# Reading an antibody interface with a RidA family protein

How does an antibody grip a surface crowded with charge? This site on a RidA family protein from Pseudomonadota mixes aspartates and glutamates with a few basic residues, small nonpolar patches and a glycine-containing loop. Its charged groups are comfortable in water, so a binder that covers them must offer something in return.

The target sequence: MYTAQIPIDENGDVVAGGIEAQTRQTLDNLKHTLECANVGMDSVLQVMIYVTDRDYLKTVNQVYAEYFEAPYPNRAALVIAGLAREEMLVELVVYAAVP

The starting antibody Fv: VH: EVQLVESGGGLVQPGGSLRLSCAASGFTFSSSYDHWVRQAPGKGLEWVAGIHTSNGYTYYADSVKGRFTISADTSKNTAYLQMNSLRAEDTAVYYCARETSRPPPGMAYWGQGTLVTVSS VL: DIQMTQSPSSLSASVGDRVTITCRASQDIAKPLAWYQQKPGKAPKLLISWASKLQSGVPSRFSGSGSGTDFTLTISSLQPEDFATYYCQQVYLSLRTFGQGTKVEIK

Co-folded model of the target and the binder:
């Protein structure tokens, strides 16, 4: 399963509160998507982290650590010029094993 | 025009309860991070509570945990603060404040404040 | 909780002076720091977010700097309308915290 996760609410609006809130929402969206596929976060094999500012990475890393335990997925983090919406500060592209 | 309007303040005895409301209008986004911030007479700002309207996650200052409950009704674009077991030290002007999805984060929108007085 | 400590608690300055207010976080918060101005009887006004990003309509004499634990608000040439109390706020955690405030008085 290959999925892109963005920091949107159930109405498709980017959430307020800054990088911590957006990272948490993005990871909660991932968790929900995996649950709908009858798997958990331990099925995640690779996470690509995209942020719009290097100074966001500390916050992203701290929130991210709340959602994963060993053995950890493969991971890379990139700083990019922007995402599809101006309000988006983070996006995850995730590869997970599903039945 | 964007607006936040607090209501529900007043005089209450220690141990009593009040419910504050923060009515929002003129915002074009459905989700926000809504806050209550209080200021005791002659004192500084104290953050009290926050709610992310996208997922309902709530956060509280230690001074109010277990006594206050923040909530939101997104259909009415209104946040609430239920204040129970009130104490004299809860006497303050209570502001509601809102953060939108516009980066960077910060409380760009504030109401006028509503006075809560807890006194015998 | 992240504690925010401002220095000084108050200051007096003349019109035209350069004013500097500092804010220290009890832990590393990187850049998510906001500054507010509050005049008596009014709600606070957001001046700066992300340590250094000036809000629309805020005069360019206001500037912010810092990262990690140490942050500074500077008013390059104090004006009569800048008489107010200034607050820093960490916006790093959803659990927000304000500094205790710095009152700027005009001599």
């Amino acid at each position: 399963m290959y999925t892109a996760q963005i920091p949107i609410d159930e109405n498709g609006d980017v959430v307020a509160g800054g990088i911590e809130a957006q990272t948490r929402q993005t990871l909660d969206n991932l968790k929900h998507t995996l649950e709908c596929a009858n798997v958990g976060m331990d099925s995640v094999l690779q996470v690509m982290i995209y942020v719009t500012d290097r100074d966001y990475l500390k916050t992203v890393n701290q929130v991210y650590a709340e959602y994963f335990e060993a053995p950890y997925p493969n991971r890379a983090a990139l700083v990019i010029a922007g995402l599809a919406r101006e309000e988006m500060l983070v996006e995850l592209v995730v590869y997970a094993a599903v039945p | 025009e964007v607006q936040l309007v607090e209501s529900g303040g007043g005089l209450v005895q220690p141990g009593g309860s009040l419910r504050l409301s923060c009515a929002a209008s003129g915002f074009t986004f459905s989700s926000s991070y809504d806050h209550w911030v209080r200021q005791a007479p002659g004192k500084g700002l104290e953050w009290v509570a926050g709610i992310h309207t996208s997922n309902g996650y709530t956060y509280y200052a230690d001074s109010v945990k277990g006594r206050f409950t923040i909530s939101a009704d997104t259909s009415k674009n209104t946040a609430y603060l239920q204040m129970n077991s009130l104490r004299a030290e809860d006497t303050a002007v209570y502001y509601c404040a809102r953060e939108t999805s516009r980066p960077p984060p910060g409380m760009a929108y504030w109401g006028q404040g509503t006075l809560v007085t807890v006194s015998s | 909780d992240i504690q925010m400590t401002q220095s000084p608690s108050s200051l007096s300055a003349s019109v035209g002076d350069r004013v500097t207010i500092t804010c220290r976080a009890s832990q590393d918060i990187a850049k998510p720091l906001a500054w507010y101005q509050q005049k008596p009887g009014k709600a606070p006004k957001l001046l700066i977010s992300w340590a250094s990003k000036l809000q629309s309509g805020v005069p360019s004499r206001f500037s912010g700097s810092g990262s990690g634990t140490d942050f500074t608000l500077t008013i390059s040439s104090l004006q009569p309308e800048d008489f107010a109390t200034y607050y820093c706020q960490q916006v790093y955690l959803s659990l927000r915290t304000f500094g205790q405030g710095t009152k700027v008085e005009i001599k």

Binder residues carry the prefix VH or VL, and numbering runs sequentially along each chain rather than following an antibody scheme. Each trial makes an edit to the parent, the best design so far. All structures and changes in binding are computed predictions, untested by experiment.

## CDR-L3 and the target's helices

What happens when VL L93I moves the branch point of a CDR-L3 side chain? The prediction is essentially unchanged. The leucine only grazes target E20, whereas the isoleucine rests against it, and VH S31 picks up a hydrogen bond to the backbone of target A16. The added contacts bring no clear advantage, and the leucine stays.

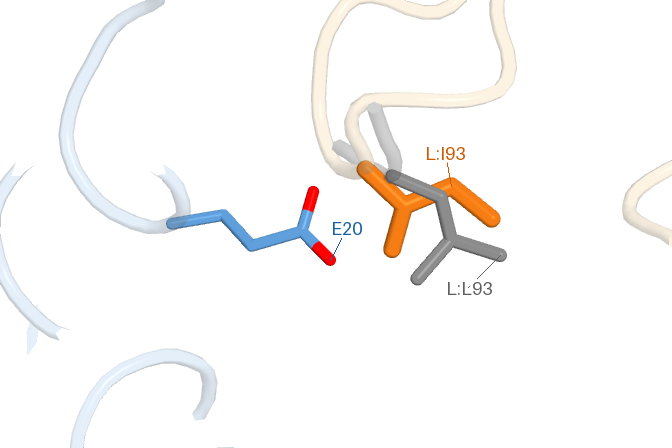
VL L93I beside target E20, with the old side chain in gray, the new one in orange and the target in blue. Here and below, any dashes link polar atoms that lie close in one sampled model; only those that persist from model to model count as bonds in the text.

Does it matter if VL Y92F removes the hydroxyl next door? The design comes out level with the parent in the prediction. The tyrosine lies against target T59 and hydrogen-bonds to target Q62, while phenylalanine gives up that bond and lies along target K58, T59 and Q62. Either the bond is worth little or the packing replaces it. Like every tie here, the edit is dropped.

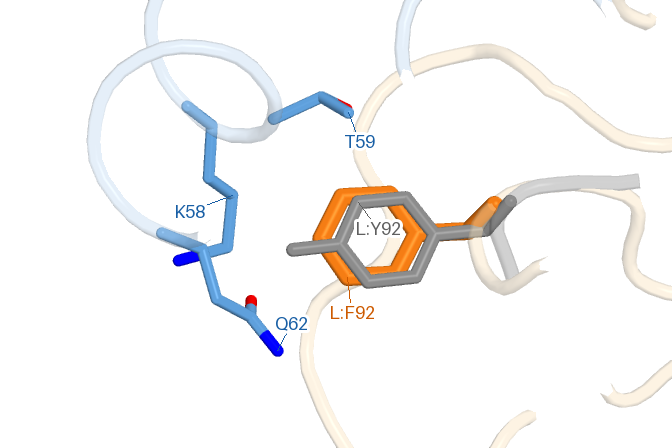
VL Y92F with target K58, T59 and Q62.

What does a positive charge do in this loop, through VL S94R? It yields neither a predicted gain nor a loss. Arginine keeps the serine's backbone hydrogen bond to target E20 and adds packing and a salt bridge there, while VH S31 gains a bond to the backbone of target A16. However, the arginine also sits near target R24, and that repulsion may cancel the attraction.

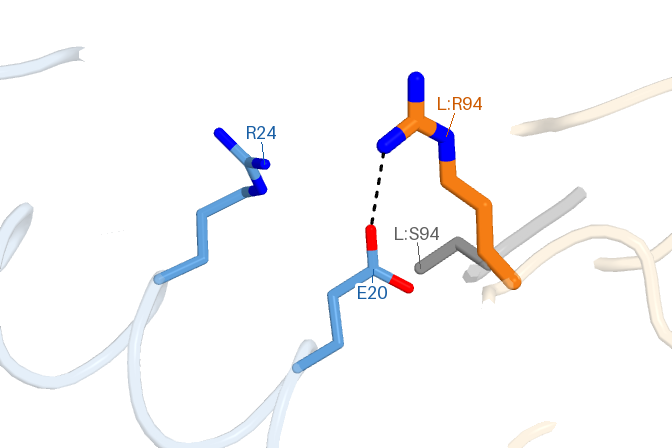
VL S94R with target E20 and R24.

## Around CDR-H2

How does CDR-H2 respond to the larger, nonpolar side chain of VH S54I? Predicted binding holds steady. Contact shifts from target V15 to target D9 and E10. Elsewhere, VL A30 and VL P32 settle against target Y56, and VL W50 meets target L89. Placing hydrocarbon beside acids may offset whatever this packing earns.

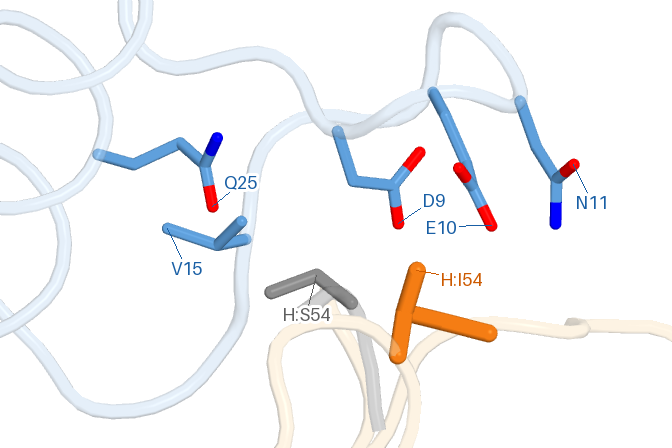
VH S54I among target D9, E10, N11, V15 and Q25.

And if VH N55E turns the neighboring amide into a longer acid? The predicted loss is large. Asparagine hydrogen-bonds to Q25 on a target helix, but the glutamate variant cannot be placed reliably, so its contacts are unknown. A charged glutamate side chain cannot donate a hydrogen bond and may be repelled by nearby target D28, either of which could contribute.

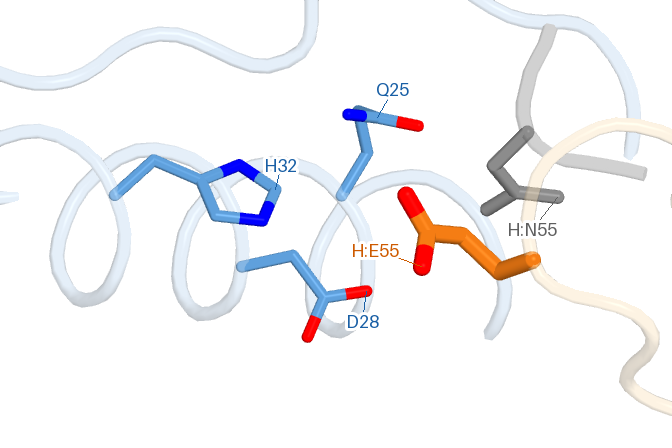
VH N55E with target Q25, D28 and H32.

What follows when VH H52Y exchanges one ring for another? The variant comes out behind in the prediction. Histidine sits against the small target residue A21, and with tyrosine the model finds no trustworthy arrangement of the complex. The longer ring may need more room than this spot offers.

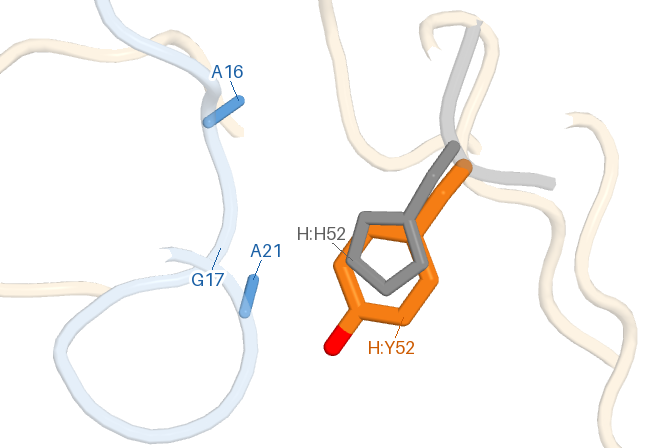
VH H52Y near target A16, G17 and A21.

## CDR-L1 and CDR-L2

How does VL D28Y fare, putting an aromatic ring in place of an acid in CDR-L1? It brings a predicted loss. The aspartate holds target K58 through a salt bridge and a backbone hydrogen bond, while the variant's position on the target is uncertain. Losing the charge pair is a plausible cause, since tyrosine cannot reproduce it.

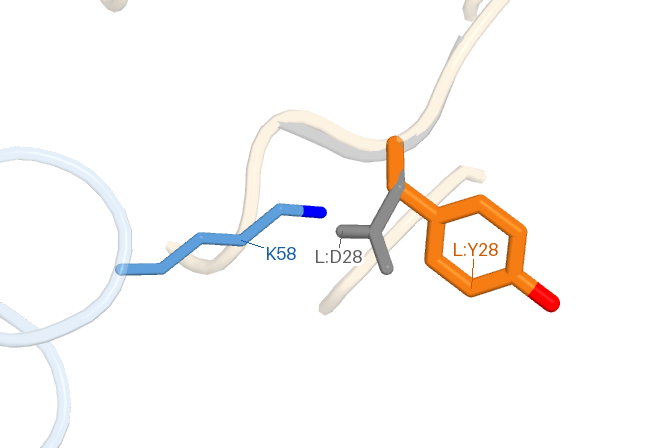
VL D28Y, laid onto the parent's pose, beside target K58.

What about trading a ring for a charge in CDR-L2, with VL W50R? The prediction is a draw. Tryptophan leans on target D55 and Y56, whereas arginine forms salt bridges with target D53 and D55. The new attraction may only repay the lost packing and the cost of drawing charges out of water.

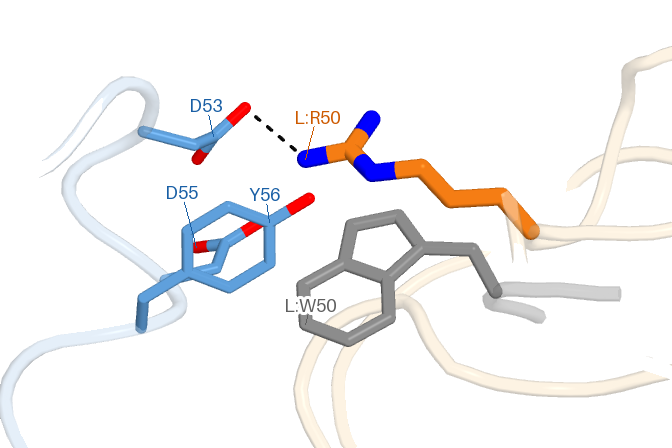
VL W50R with target D53, D55 and Y56.

## The VH loops

What does VH S101L do by lengthening a side chain in CDR-H3? It falls far behind in the prediction. The serine nestles against V14 and E87, from separate target loops, and the leucine variant has no dependable docking geometry. The space between those loops may be too tight or too polar for leucine.

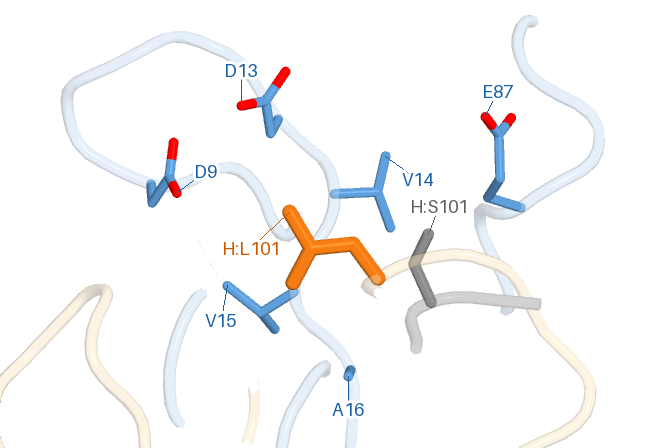
VH S101L among target D9, D13, V14, V15, A16 and E87.

Back in CDR-H2, what is the effect of shortening a side chain with VH Y57N? The result is a predicted loss. Tyrosine lies along target R24 and hydrogen-bonds to target D28, spanning a turn of the helix. The variant's contacts cannot be trusted, but asparagine is probably too short to do both jobs. The starting design is still the parent.

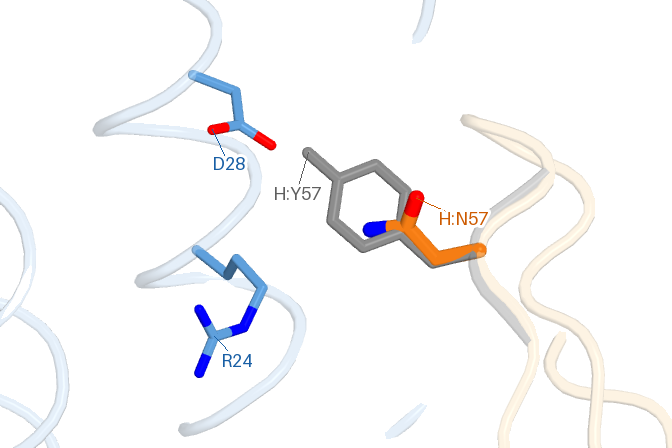
VH Y57N, overlaid on the parent's pose, with target R24 and D28.

## Along the helical faces

What happens when VL P32D replaces a CDR-L1 proline with an acid? The predicted gain is large, and this design becomes the parent. Proline has no lasting contact with the target, while aspartate presses against target Y56. A short polar group may suit the edge of that tyrosine, and removing proline may also let the loop adjust. The site's overall acidity would be a poor guide to this local preference.

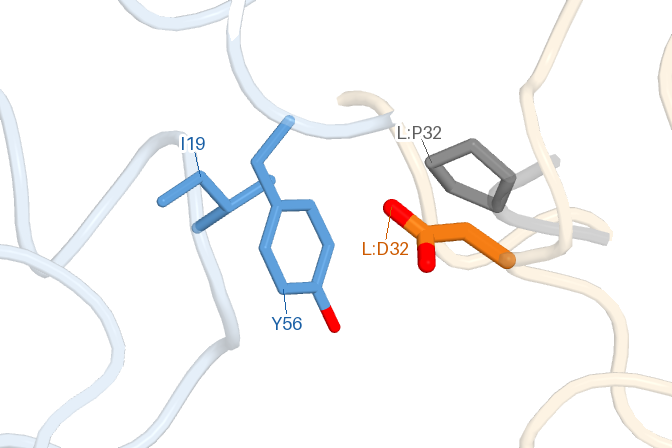
VL P32D with target I19 and Y56.

With VL D32 in place, how does VH Y59L in CDR-H2 turn out? It comes out far behind in the prediction. Tyrosine merely brushes target R24, and leucine makes no persistent contact. So small a difference does not explain the size of the loss, though the ring might help support the binder's own loops.

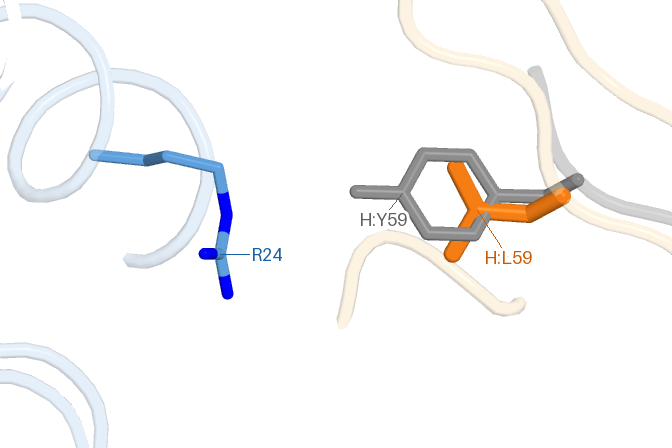
VH Y59L beside target R24.

Does anything change when VL Y92Q swaps the CDR-L3 ring for an amide? Predicted binding stays about where it is. In this parent, tyrosine both touches target T59 and hydrogen-bonds to it, and glutamine retains only the bond. The ring's packing appears dispensable.

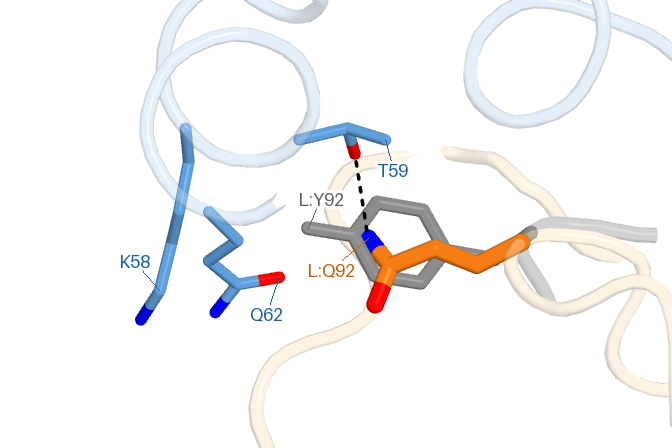
VL Y92Q with target K58, T59 and Q62.

What if VL D32I makes the recently edited CDR-L1 position nonpolar? A large predicted loss follows. The aspartate's contact with target Y56 gives way to glancing touches on target I19, D55 and T59. Across the interface, VH S31 trades its hydrogen bond to target D9 for one to the backbone of target A16, while VH S101 gains packing with target E87 and VH P103 with target L89. These additions apparently cannot replace a polar partner for target Y56.

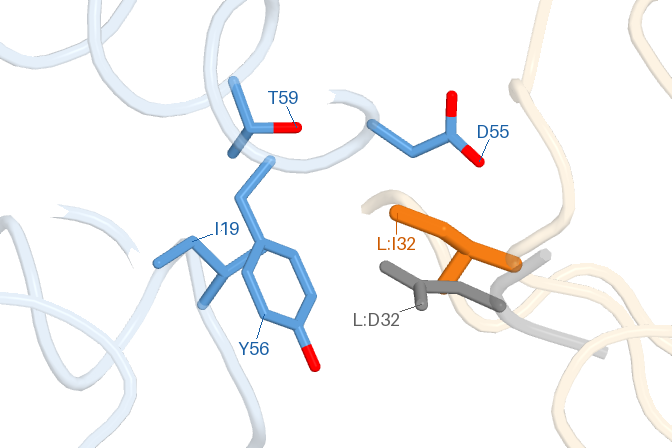
VL D32I among target I19, D55, Y56 and T59.

How does a lysine behave in CDR-L3, as VL Y92K? It ties with the parent in the prediction. The tyrosine's contacts with target T59 are replaced by a hydrogen bond to target Q62. Elsewhere, VL K31 gains a salt bridge with target D55, VH P103 meets target L89, and VH S31 bonds to the backbone of target A16. In exchange, VH S30 and VH S31 lose their bonds to target D9, and VH S30 leaves target N11. The changes seem to balance.

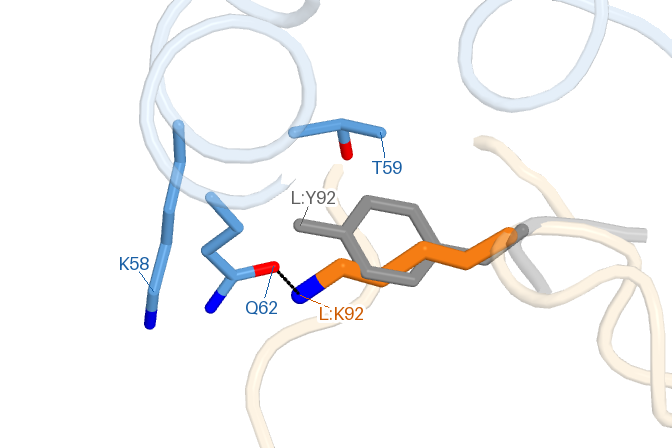
VL Y92K with target K58, T59 and Q62.

What does a broad aromatic surface do in CDR-L1, through VL D32W? The design lands far behind in the prediction. Where aspartate fits against target Y56, tryptophan yields no convincing placement of the binder. With proline, isoleucine and tryptophan all trailing, the position seems to prefer something small and polar, although these trials do not show whether the charge itself is needed.

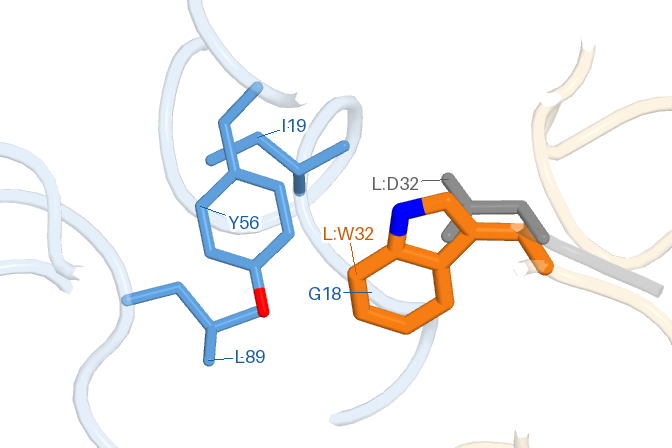
VL D32W among target G18, I19, Y56 and L89.

## Over the target's glycine loop

What comes of VL R96Y, which replaces a CDR-L3 arginine with a neutral ring? It comes out ahead in the prediction and is carried forward. Arginine hydrogen-bonds to the backbone of target G17, whereas tyrosine only skims target G17 and G18. Firmer contacts appear elsewhere: VH Y59 rests on target E20, and VL A30 touches target D53 and makes a backbone hydrogen bond to target D55. The benefit may be indirect, from better seating of the Fv or from no longer covering an arginine that lacks an acidic partner on the target.

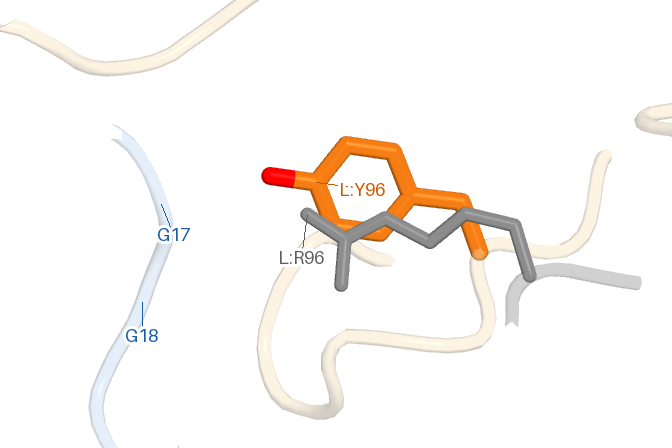
VL R96Y beside target G17 and G18.

How does VH P105I, in CDR-H3, compare with this new parent? The prediction shows no clear difference, so the proline stays. Its faint touch on target G17 becomes isoleucine packing against target G18. VH P104 gains a bond between its backbone and that of target G17, VH S101 meets target D13, and VH Y59 exchanges packing on target E20 for a hydrogen bond to target R24. Bonds from VH S30 to target D13 and from VL A30 to target D55 disappear, perhaps offsetting the additions.

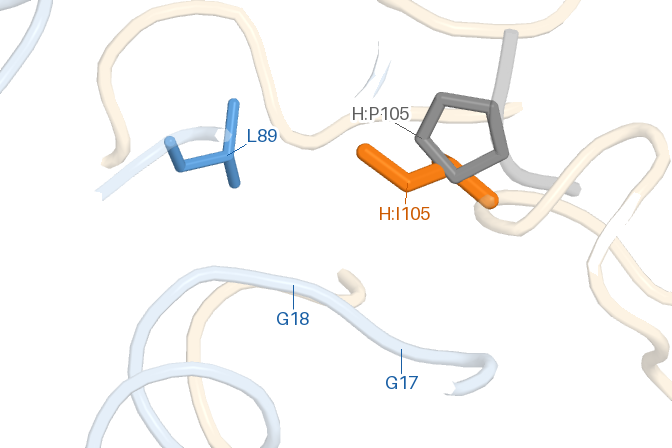
VH P105I with target G17, G18 and L89.

## The whole interface

The best design carries VL P32D and VL R96Y, and it comes out far ahead of the start in the prediction, with a confidently modelled interface.

Its sequence: VH: EVQLVESGGGLVQPGGSLRLSCAASGFTFSSSYDHWVRQAPGKGLEWVAGIHTSNGYTYYADSVKGRFTISADTSKNTAYLQMNSLRAEDTAVYYCARETSRPPPGMAYWGQGTLVTVSS VL: DIQMTQSPSSLSASVGDRVTITCRASQDIAKDLAWYQQKPGKAPKLLISWASKLQSGVPSRFSGSGSGTDFTLTISSLQPEDFATYYCQQVYLSLYTFGQGTKVEIK

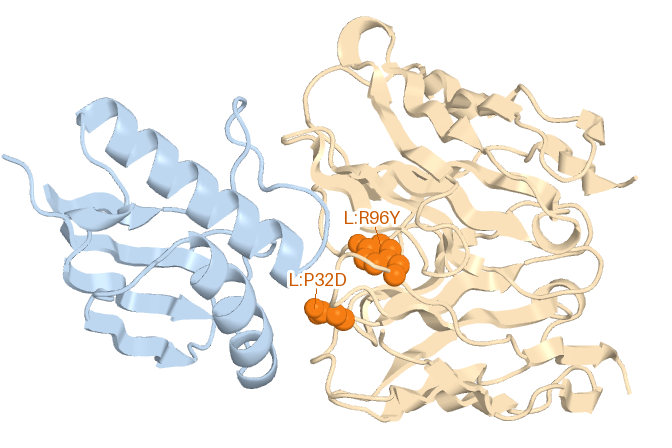
The final complex, with the target in pale blue, the binder in pale orange and the side chains changed by VL P32D and VL R96Y as orange spheres.

On VL, the predictions most strongly favor aspartate at position 32, which in the final model both touches and hydrogen-bonds to target Y56. Alongside it, they favor tyrosine over arginine at VL 96, near the glycine loop. Aspartate is preferred to tyrosine at VL 28, though its early salt bridge is absent from the final model, where it lies near the like-charged target D55.

On VH, the predictions favor keeping a small serine at 101 against target V14, a neutral amide at 55 for target Q25, the compact histidine at 52, and tyrosines at 57 and 59, beside target R24 and E20 respectively. There is more freedom at VL 50, 92, 93 and 94 and at VH 54 and 105, where the edits tried change contacts with little predicted effect.

The choices to avoid, by these predictions, are bulky nonpolar groups at VL 32 or VH 101, glutamate at VH 55, and smaller replacements for the CDR-H2 tyrosines. Adding positive residues to court the target's acids brings no predicted gain in these trials. The modelled site favors side chains whose size and polarity match their immediate neighbors.